User: How can a nanobody grip a site where aromatic and aliphatic side chains lie among charges of both signs? The target is a bacterial DUF1801 domain-containing protein.

Target: MQTNPKVDEFMDELEHPLKEELQVVRRIILEANPKMTEDIKWGGPTFSYGKNMATLTVRTKKFVHLFFQEGASIKDNSGLLDGDAEHVRVARFHSMEEVEEKKDDLVAVVEEFVRMQEAE

Starting nanobody: QVQLVETGGGSVQAGDSLTLSCAASERISSFYFMGWYRQVPGKEREPVAALDYRGSSANYADSVEGRFTISRDNAKNTMYLRMSSLKPEDTAVYYCAAYLLTRRGDLLDYWGQGTQVTVSS

Predicted starting complex, target first:
């Protein structure tokens, strides 16, 4: 797994009670597809394949918050992507246990996003 | 209900400058972030620039970095996009967007109706 030094520096400097959970979610996304890339954009670590998929927002301290700008377009049968906004969806993880419980659902979302980008 | 209204679009020639404004009906410091997006007909909307809630960290698309500057005025509840050295490729409908993160972790998005920017050769 190849990481972006800019994101590594951001995470090293970050003060967050769920920092380990943030790093595990980051790893899950990057390992789900080797073509996924990361950068610091939109207020935090942002993951992309062709287009931005999701951003780890770090303002909220109670849970890991993963923000999908166009999440409504991603097919998700699991309920991981939550919300009823026109475009945006979020995924929330309150503990390492919840990260592990939702890992396969997150991988499926990443794979569906990549499939959507490759279809165009 | 948050309302966003873009102004400042128009037709200009390559090399010109133009400033877009986005007036918000709520305090802009309450948003998690605000930004500008653009859309060319037949293509998907793409991000252009954004500011985080503190107004101190800006991000730009690679295609506009060095030419565009995002800023805000909290007292006027207005965000700006100063566009210089405009190119025909910058022709698009420009949208202001704002994102509110609730205490429960829901993210609500608000969008303006858009303003046309046309850059002629």
């Amino acid at each position: 797994m190849q990481t972006n030094p800019k994101v590594d520096e951001f995470m090293d400097e970050l003060e967050h009670p769920l920092k380990e959970e943030l790093q595990v979610v980051r790893r899950i996304i990057l390992e789900a597809n080797p073509k996924m890339t990361e950068d610091i954009k939109w207020g935090g670590p942002t993951f992309s394949y062709g287009k931005n998929m999701a951003t780890l927002t770090v303002r909220t301290k109670k849970f890991v918050h993963l923000f999908f700008q166009e999440g409504a377009s991603i097919k998700d049968n699991s309920g991981l992507l939550d919300g009823d906004a026109e475009h945006v969806r979020v995924a929330r993880f309150h503990s390492m246990e919840e990260v592990e419980e939702k890992k396969d659902d997150l991988v499926a979302v990443v794979e569906e996003f990549v499939r959507m980008q490759e279809a165009e | 209900q948050v309302q966003l209204v873009e102004t400042g679009g128009g037709s200009v020639q390559a090399g010109d400058s133009l400033t877009l404004s986005c007036a918000a009906s709520e305090r802009i410091s309450s948003f998690y972030f605000m930004g500008w997006y653009r859309q060319v007909p037949g293509k998907e909307r793409e991000p252009v620039a954004a500011l985080d809630y503190r107004g101190s960290s800006a991000n730009y698309a690679d295609s506009v970095e060095g030419r565009f500057t995002i800023s805000r005025d909290n007292a006027k509840n207005t965000m700006y996009l100063r566009m210089s050295s405009l190119k025909p490729e910058d022709t698009a409908v420009y949208y202001c967007a704002a994102y509110l993160l609730t205490r429960r972790g829901d993210l609500l998005d608000y969008w303006g109706q858009g303003t046309q920017v046309t850059v002629s050769s």

Reply: It has to cover greasy groups, such as target Trp42, Phe67 and Val88, while leaving their polar neighbours with partners or water. All structures here are models, and binding effects are computed from them, not measured. Numbering runs sequentially along each chain, without an antibody scheme.

User: The starting design is our incumbent, the best so far. What do Y99R and L101V do?

Reply: They are strongly disfavored by the calculation. In the incumbent's CDR3, Tyr99 rests against target Phe67 and Val88, and Leu101 against target His65. A charge beside hydrophobic groups and a shorter side chain could both spoil packing, but the design has no reliable pose to show this.

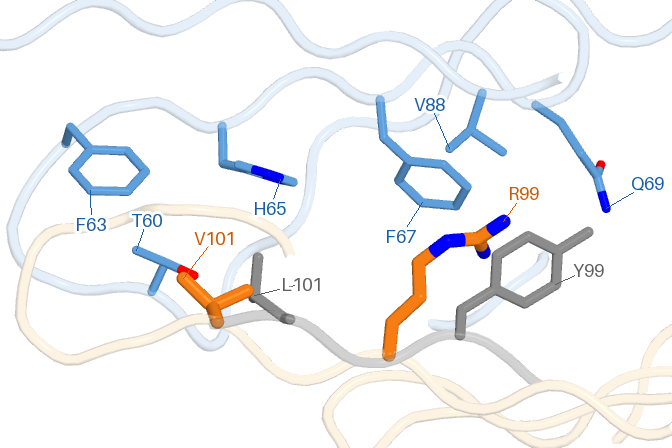
Y99R and L101V near target His65, Phe67 and Val88, with old side chains gray, new ones orange and target residues blue. Throughout, dashed lines are the polar contacts of just the one model drawn; the text goes by what most predictions agree on, which may be fewer bonds.

User: What about Y32D, Y53T and N59L?

Reply: The modelled interaction gets weaker. Binder Tyr32 in CDR1 and Tyr53 in CDR2 both lean on target Arg59, while binder Asn59 meets target Lys41. Losing two rings around an arginine may cost packing, though the new placement is uncertain.

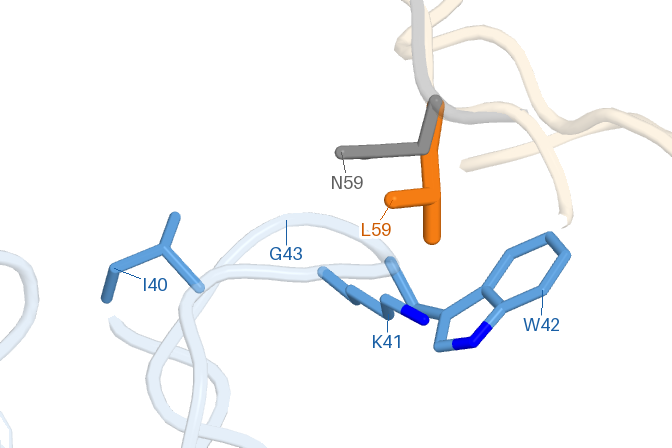
N59L overlaid on the incumbent's pose, near target Lys41 and Trp42.

User: And F31L with D109S?

Reply: This pair is predicted to destabilize the complex. Binder Phe31 only grazes target Arg59, and binder Asp109 lies against target Val88. Both side chains shrink, but without a dependable pose, these contacts do not explain the loss.

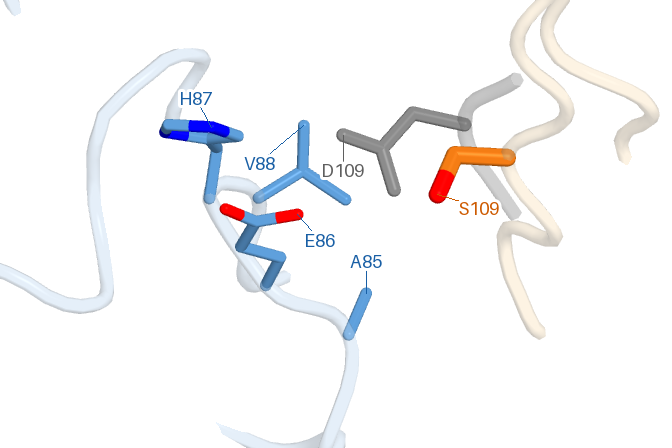
D109S beside target Ala85, Glu86, His87 and Val88.

User: How do F33Y and A58T fare?

Reply: The calculation strongly favors them, and this design becomes the incumbent. In CDR1, Tyr33 keeps phenylalanine's contacts with target Trp42 and Phe67 and adds Gln69 and Val88. A ring with a polar tip plausibly suits that mixed surface. In CDR2, Thr58 brushes target Lys41 and Trp42, where alanine had no steady contact.

The pose also shifts. Binder Tyr32 gains a hydrogen bond to the backbone of target Trp42, and binder Arg45 a salt bridge to target Glu86. Binder Tyr37 loses its hydrogen bond to target Gln69, and binder Glu44 its salt bridge to target Lys51. Neither mutation can be credited alone.

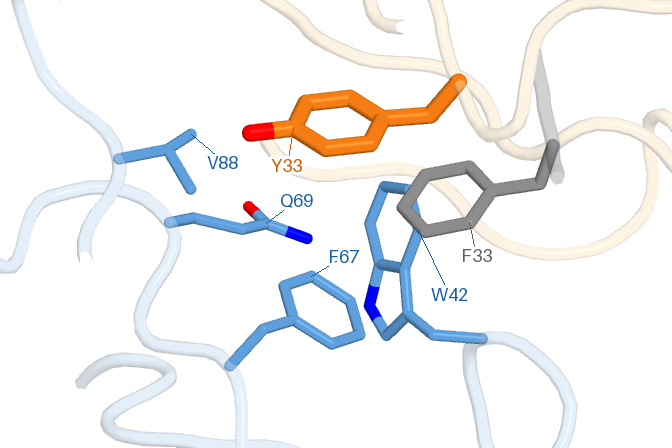
F33Y among target Trp42, Phe67, Gln69 and Val88.

User: With both carried forward, what happens with Y33W and L107V?

Reply: The modelled interaction gets much weaker. Binder Trp33 still meets target Trp42, Phe67 and Gln69 but leaves Val88. In CDR3, Val107 retains leucine's contacts with target Phe67 and Val88 and adds Val90. Elsewhere, contacts are traded, with binder Tyr32 coming off target Phe67. The bulkier ring or shorter branch may fit less snugly, but the contacts hardly explain so large a drop.

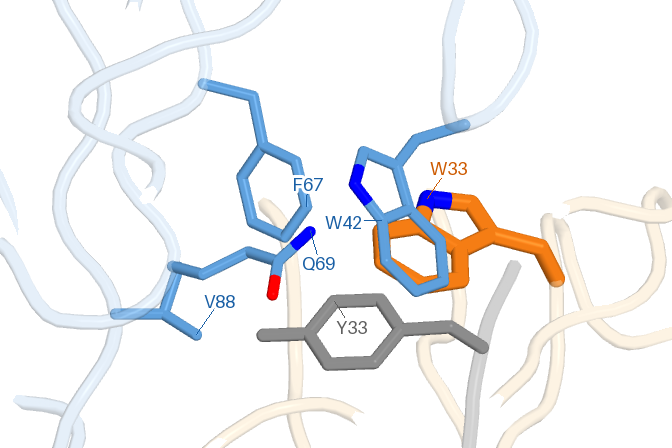
Y33W among target Trp42, Phe67, Gln69 and Val88.

User: What of Y32W, R104F and G105Q?

Reply: They are predicted to destabilize the complex greatly, leaving no trustworthy pose. Tryptophan lacks the hydroxyl with which binder Tyr32 probably bonds to target Trp42. The backbones of binder Arg104 and Gly105 hydrogen-bond to target Arg92, and Gly105 also to target His65. That close approach may depend on glycine's small size and flexibility.

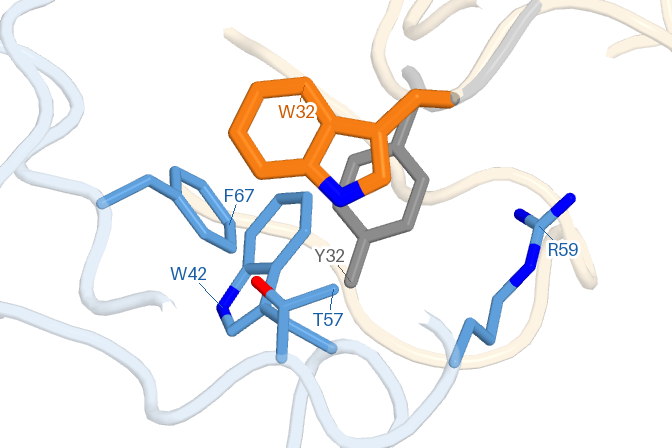
Y32W overlaid on the incumbent's pose, near target Trp42, Thr57, Arg59 and Phe67.

User: And R54Y, G105D and D109L?

Reply: This design is heavily disfavored by the calculation. Binder Arg54 scarcely reaches target Gly43, but binder Asp109 now touches target Ala85 and hydrogen-bonds to the backbone of Glu86. Leucine's side chain cannot make that bond, and replacing Gly105 may strain CDR3. The new geometry is unresolved.

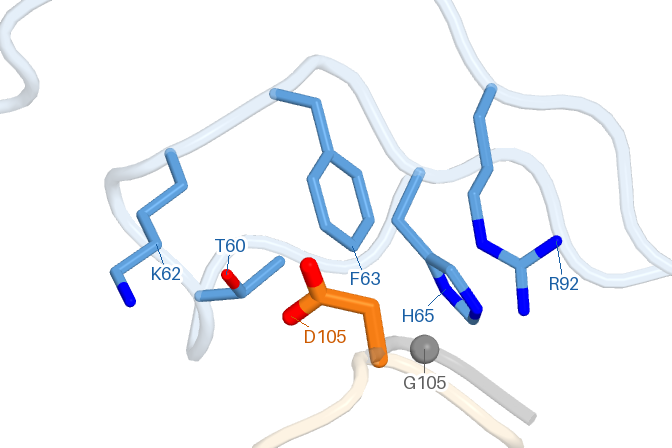
G105D near target Phe63, His65 and Arg92.

User: What comes of Y32R, Y33M and A50S?

Reply: The modelled interaction gets stronger, so all three pass into the new incumbent. Binder Arg32 preserves tyrosine's bond to the target Trp42 backbone and its contact with Phe67, and now hydrogen-bonds to target Thr57, despite the like charge of target Arg59 nearby. Flexible Met33 keeps target Trp42, Phe67 and Gln69 covered while giving up Val88. In CDR2, Ala50 only skimmed target Trp42, whereas Ser50 hydrogen-bonds to target Gln69 as binder Asn59 loses its own bond there. Better polar pairing may account for the gain, but the mutations' shares cannot be separated.

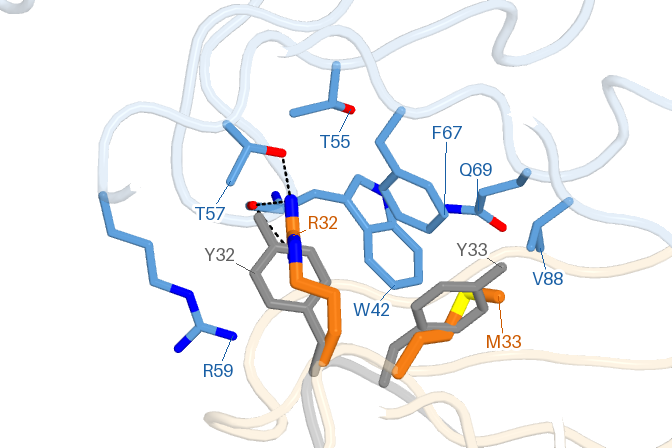
Y32R and Y33M near target Trp42, Thr57, Arg59, Phe67 and Gln69.

User: From there, what do R104M and D109W do?

Reply: A large destabilization is predicted, with no settled pose. Methionine could in principle keep binder Arg104's backbone bond to target Arg92. Tryptophan, however, removes binder Asp109's carboxylate and may crowd the target loop at Ala85 and Glu86.

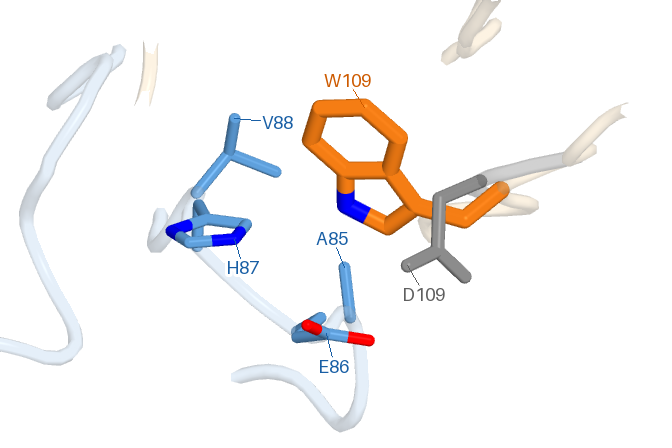
D109W overlaid on the incumbent's pose, beside target Ala85, Glu86 and His87.

User: How about L101Y and L107I?

Reply: The calculation disfavors them sharply. Binder Leu101 lightly touches target Thr57, Arg59, Thr60 and His65, while Leu107 nestles against target Phe67, Val88 and Val90. Tyrosine may be too large, or isoleucine's branching awkward, but no reliable pose distinguishes these possibilities.

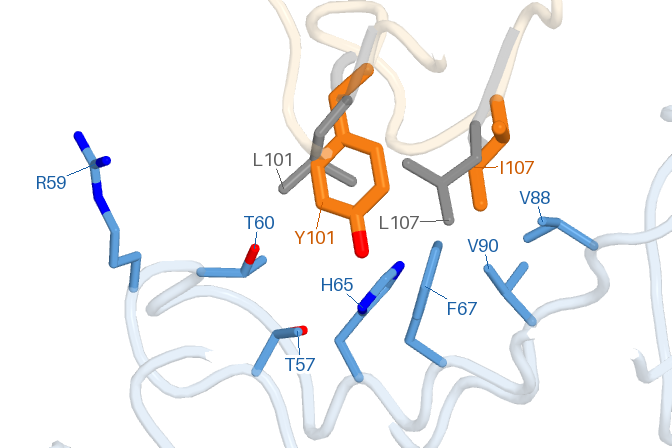
L107I and L101Y near target His65, Phe67, Val88 and Val90.

User: And R104K with D106N?

Reply: The modelled interaction becomes far weaker, and the placement doubtful. Binder Asp106 forms a salt bridge with target Arg92, although it also sits near target Asp82. Neutralizing it may sacrifice more attraction than it relieves repulsion. Lysine preserves the charge at binder position 104 but could still contribute.

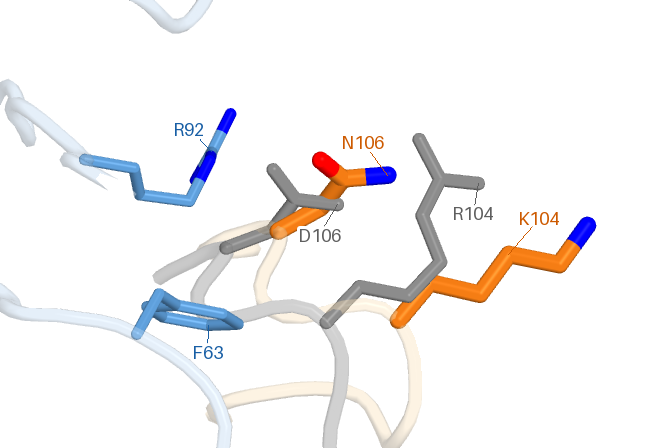
D106N and R104K near target Phe63 and Arg92.

User: What about R32I and D52L?

Reply: These are predicted to destabilize the complex severely. Isoleucine cannot reproduce binder Arg32's hydrogen bonds to target Trp42 and Thr57. Binder Asp52 lies against that same tryptophan, yet a greasier replacement does not rescue the design, whose pose is unclear.

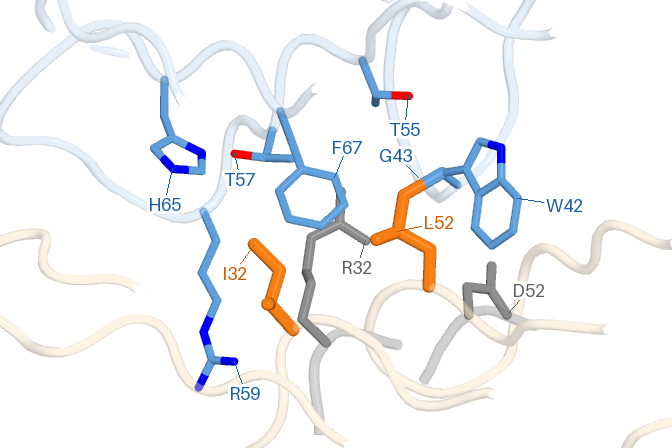
R32I and D52L near target Trp42, Thr57, Arg59 and Phe67.

User: What do T58S and Y99F give?

Reply: They give a much weaker modelled interaction and no convincing pose. Binder Thr58, which grazes target Trp42, loses a methyl group, and binder Tyr99, against target Val88, loses a hydroxyl. The contacts do not explain why such small trims cost so much.

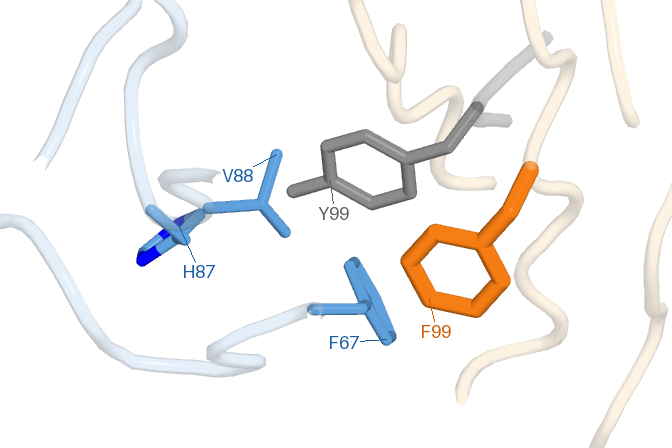
Y99F near target Phe67, His87 and Val88.

User: And R32K, L107I and D109Y?

Reply: The combination is strongly disfavored by the calculation. Lysine keeps the charge but may not span target Trp42 and Thr57 as arginine's broad tip does. Isoleucine reshapes the surface facing target Phe67, and tyrosine replaces the carboxylate facing the target Glu86 backbone. With the pose undetermined, any could be responsible.

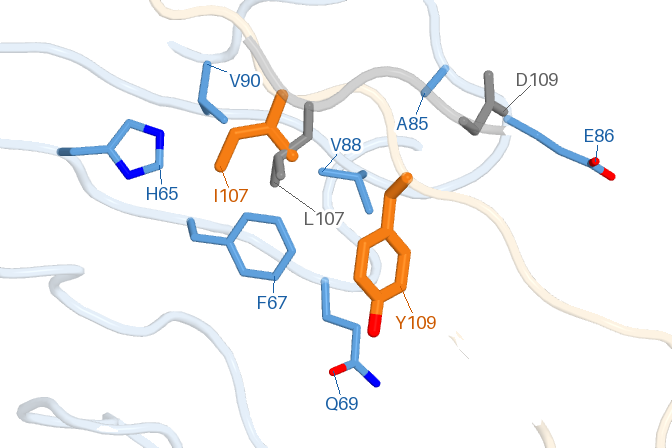
L107I and D109Y near target Phe67, Ala85, Glu86 and Val88.

User: How do S57L, L101D and L107W fare?

Reply: The complex is predicted to be far less stable, with no clear arrangement. Binder Ser57 touches target Trp42 and hydrogen-bonds to its backbone, a role leucine probably cannot fill. In CDR3, aspartate may be costly to bury, and tryptophan may overfill Leu107's place on the target strands.

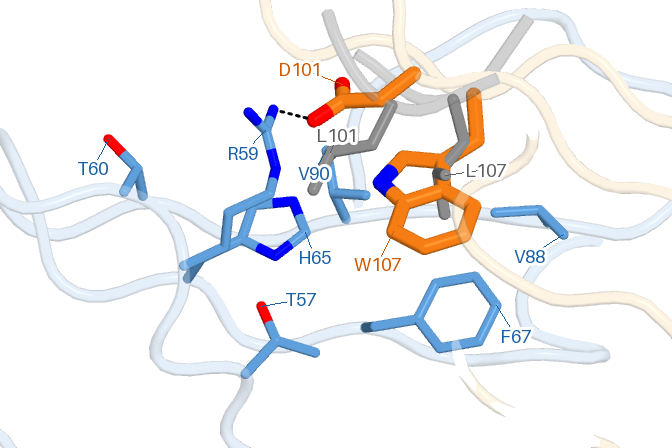
L107W and L101D near target His65, Phe67, Val88 and Val90.

User: What about S57R and N59L?

Reply: The modelled interaction weakens greatly. Arginine puts a long cation where binder Ser57 fits against target Trp42. Leucine removes binder Asn59's amide at the fringe of target Trp42, Asn52 and Gln69. Crowding and lost polarity are plausible causes, though the pose is too uncertain to tell.

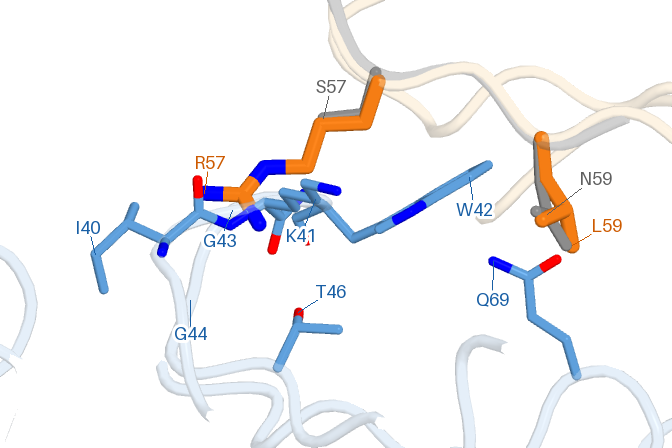
N59L and S57R overlaid on the incumbent's pose, near target Lys41, Trp42 and Gln69.

User: Which design is best overall?

Reply: It is the incumbent carrying Y32R, F33M, A50S and A58T relative to the start. The calculation strongly favors it over the starting design, and its interface is confidently modelled.

Final sequence: QVQLVETGGGSVQAGDSLTLSCAASERISSFRMMGWYRQVPGKEREPVASLDYRGSSTNYADSVEGRFTISRDNAKNTMYLRMSSLKPEDTAVYYCAAYLLTRRGDLLDYWGQGTQVTVSS

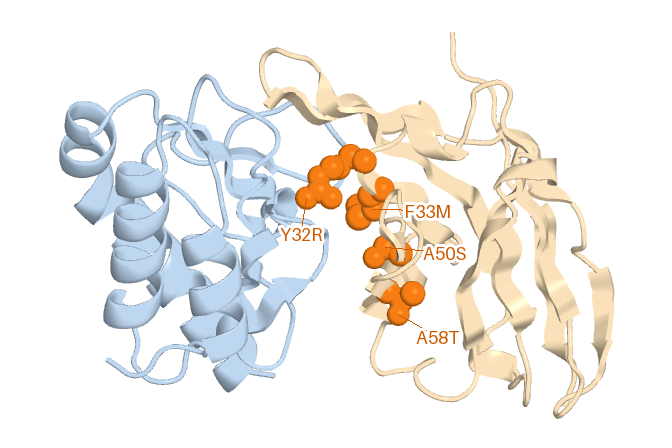
The whole final complex, with the target pale blue, the binder pale orange and side chains that differ from the start as orange spheres.

User: So what does this target want from a binder?

Reply: The predictions favor hydrophobic cover for target Trp42, Phe67 and Val88, supplied by binder Met33, Tyr99 and Leu107. Around it, they favor a long hydrogen-bond donor at binder position 32 and small hydroxyl groups at 50 and 57. In CDR3, they favor keeping Gly105 against target His65 and Arg92, Asp106 for the salt bridge, and Asp109 for the target Glu86 backbone.

They disfavor designs that add bulk at binder positions 57, 105 or 109, remove those carboxylates, or reshape Leu107, even conservatively. Because the mutations come in groups, each positional preference remains an inference.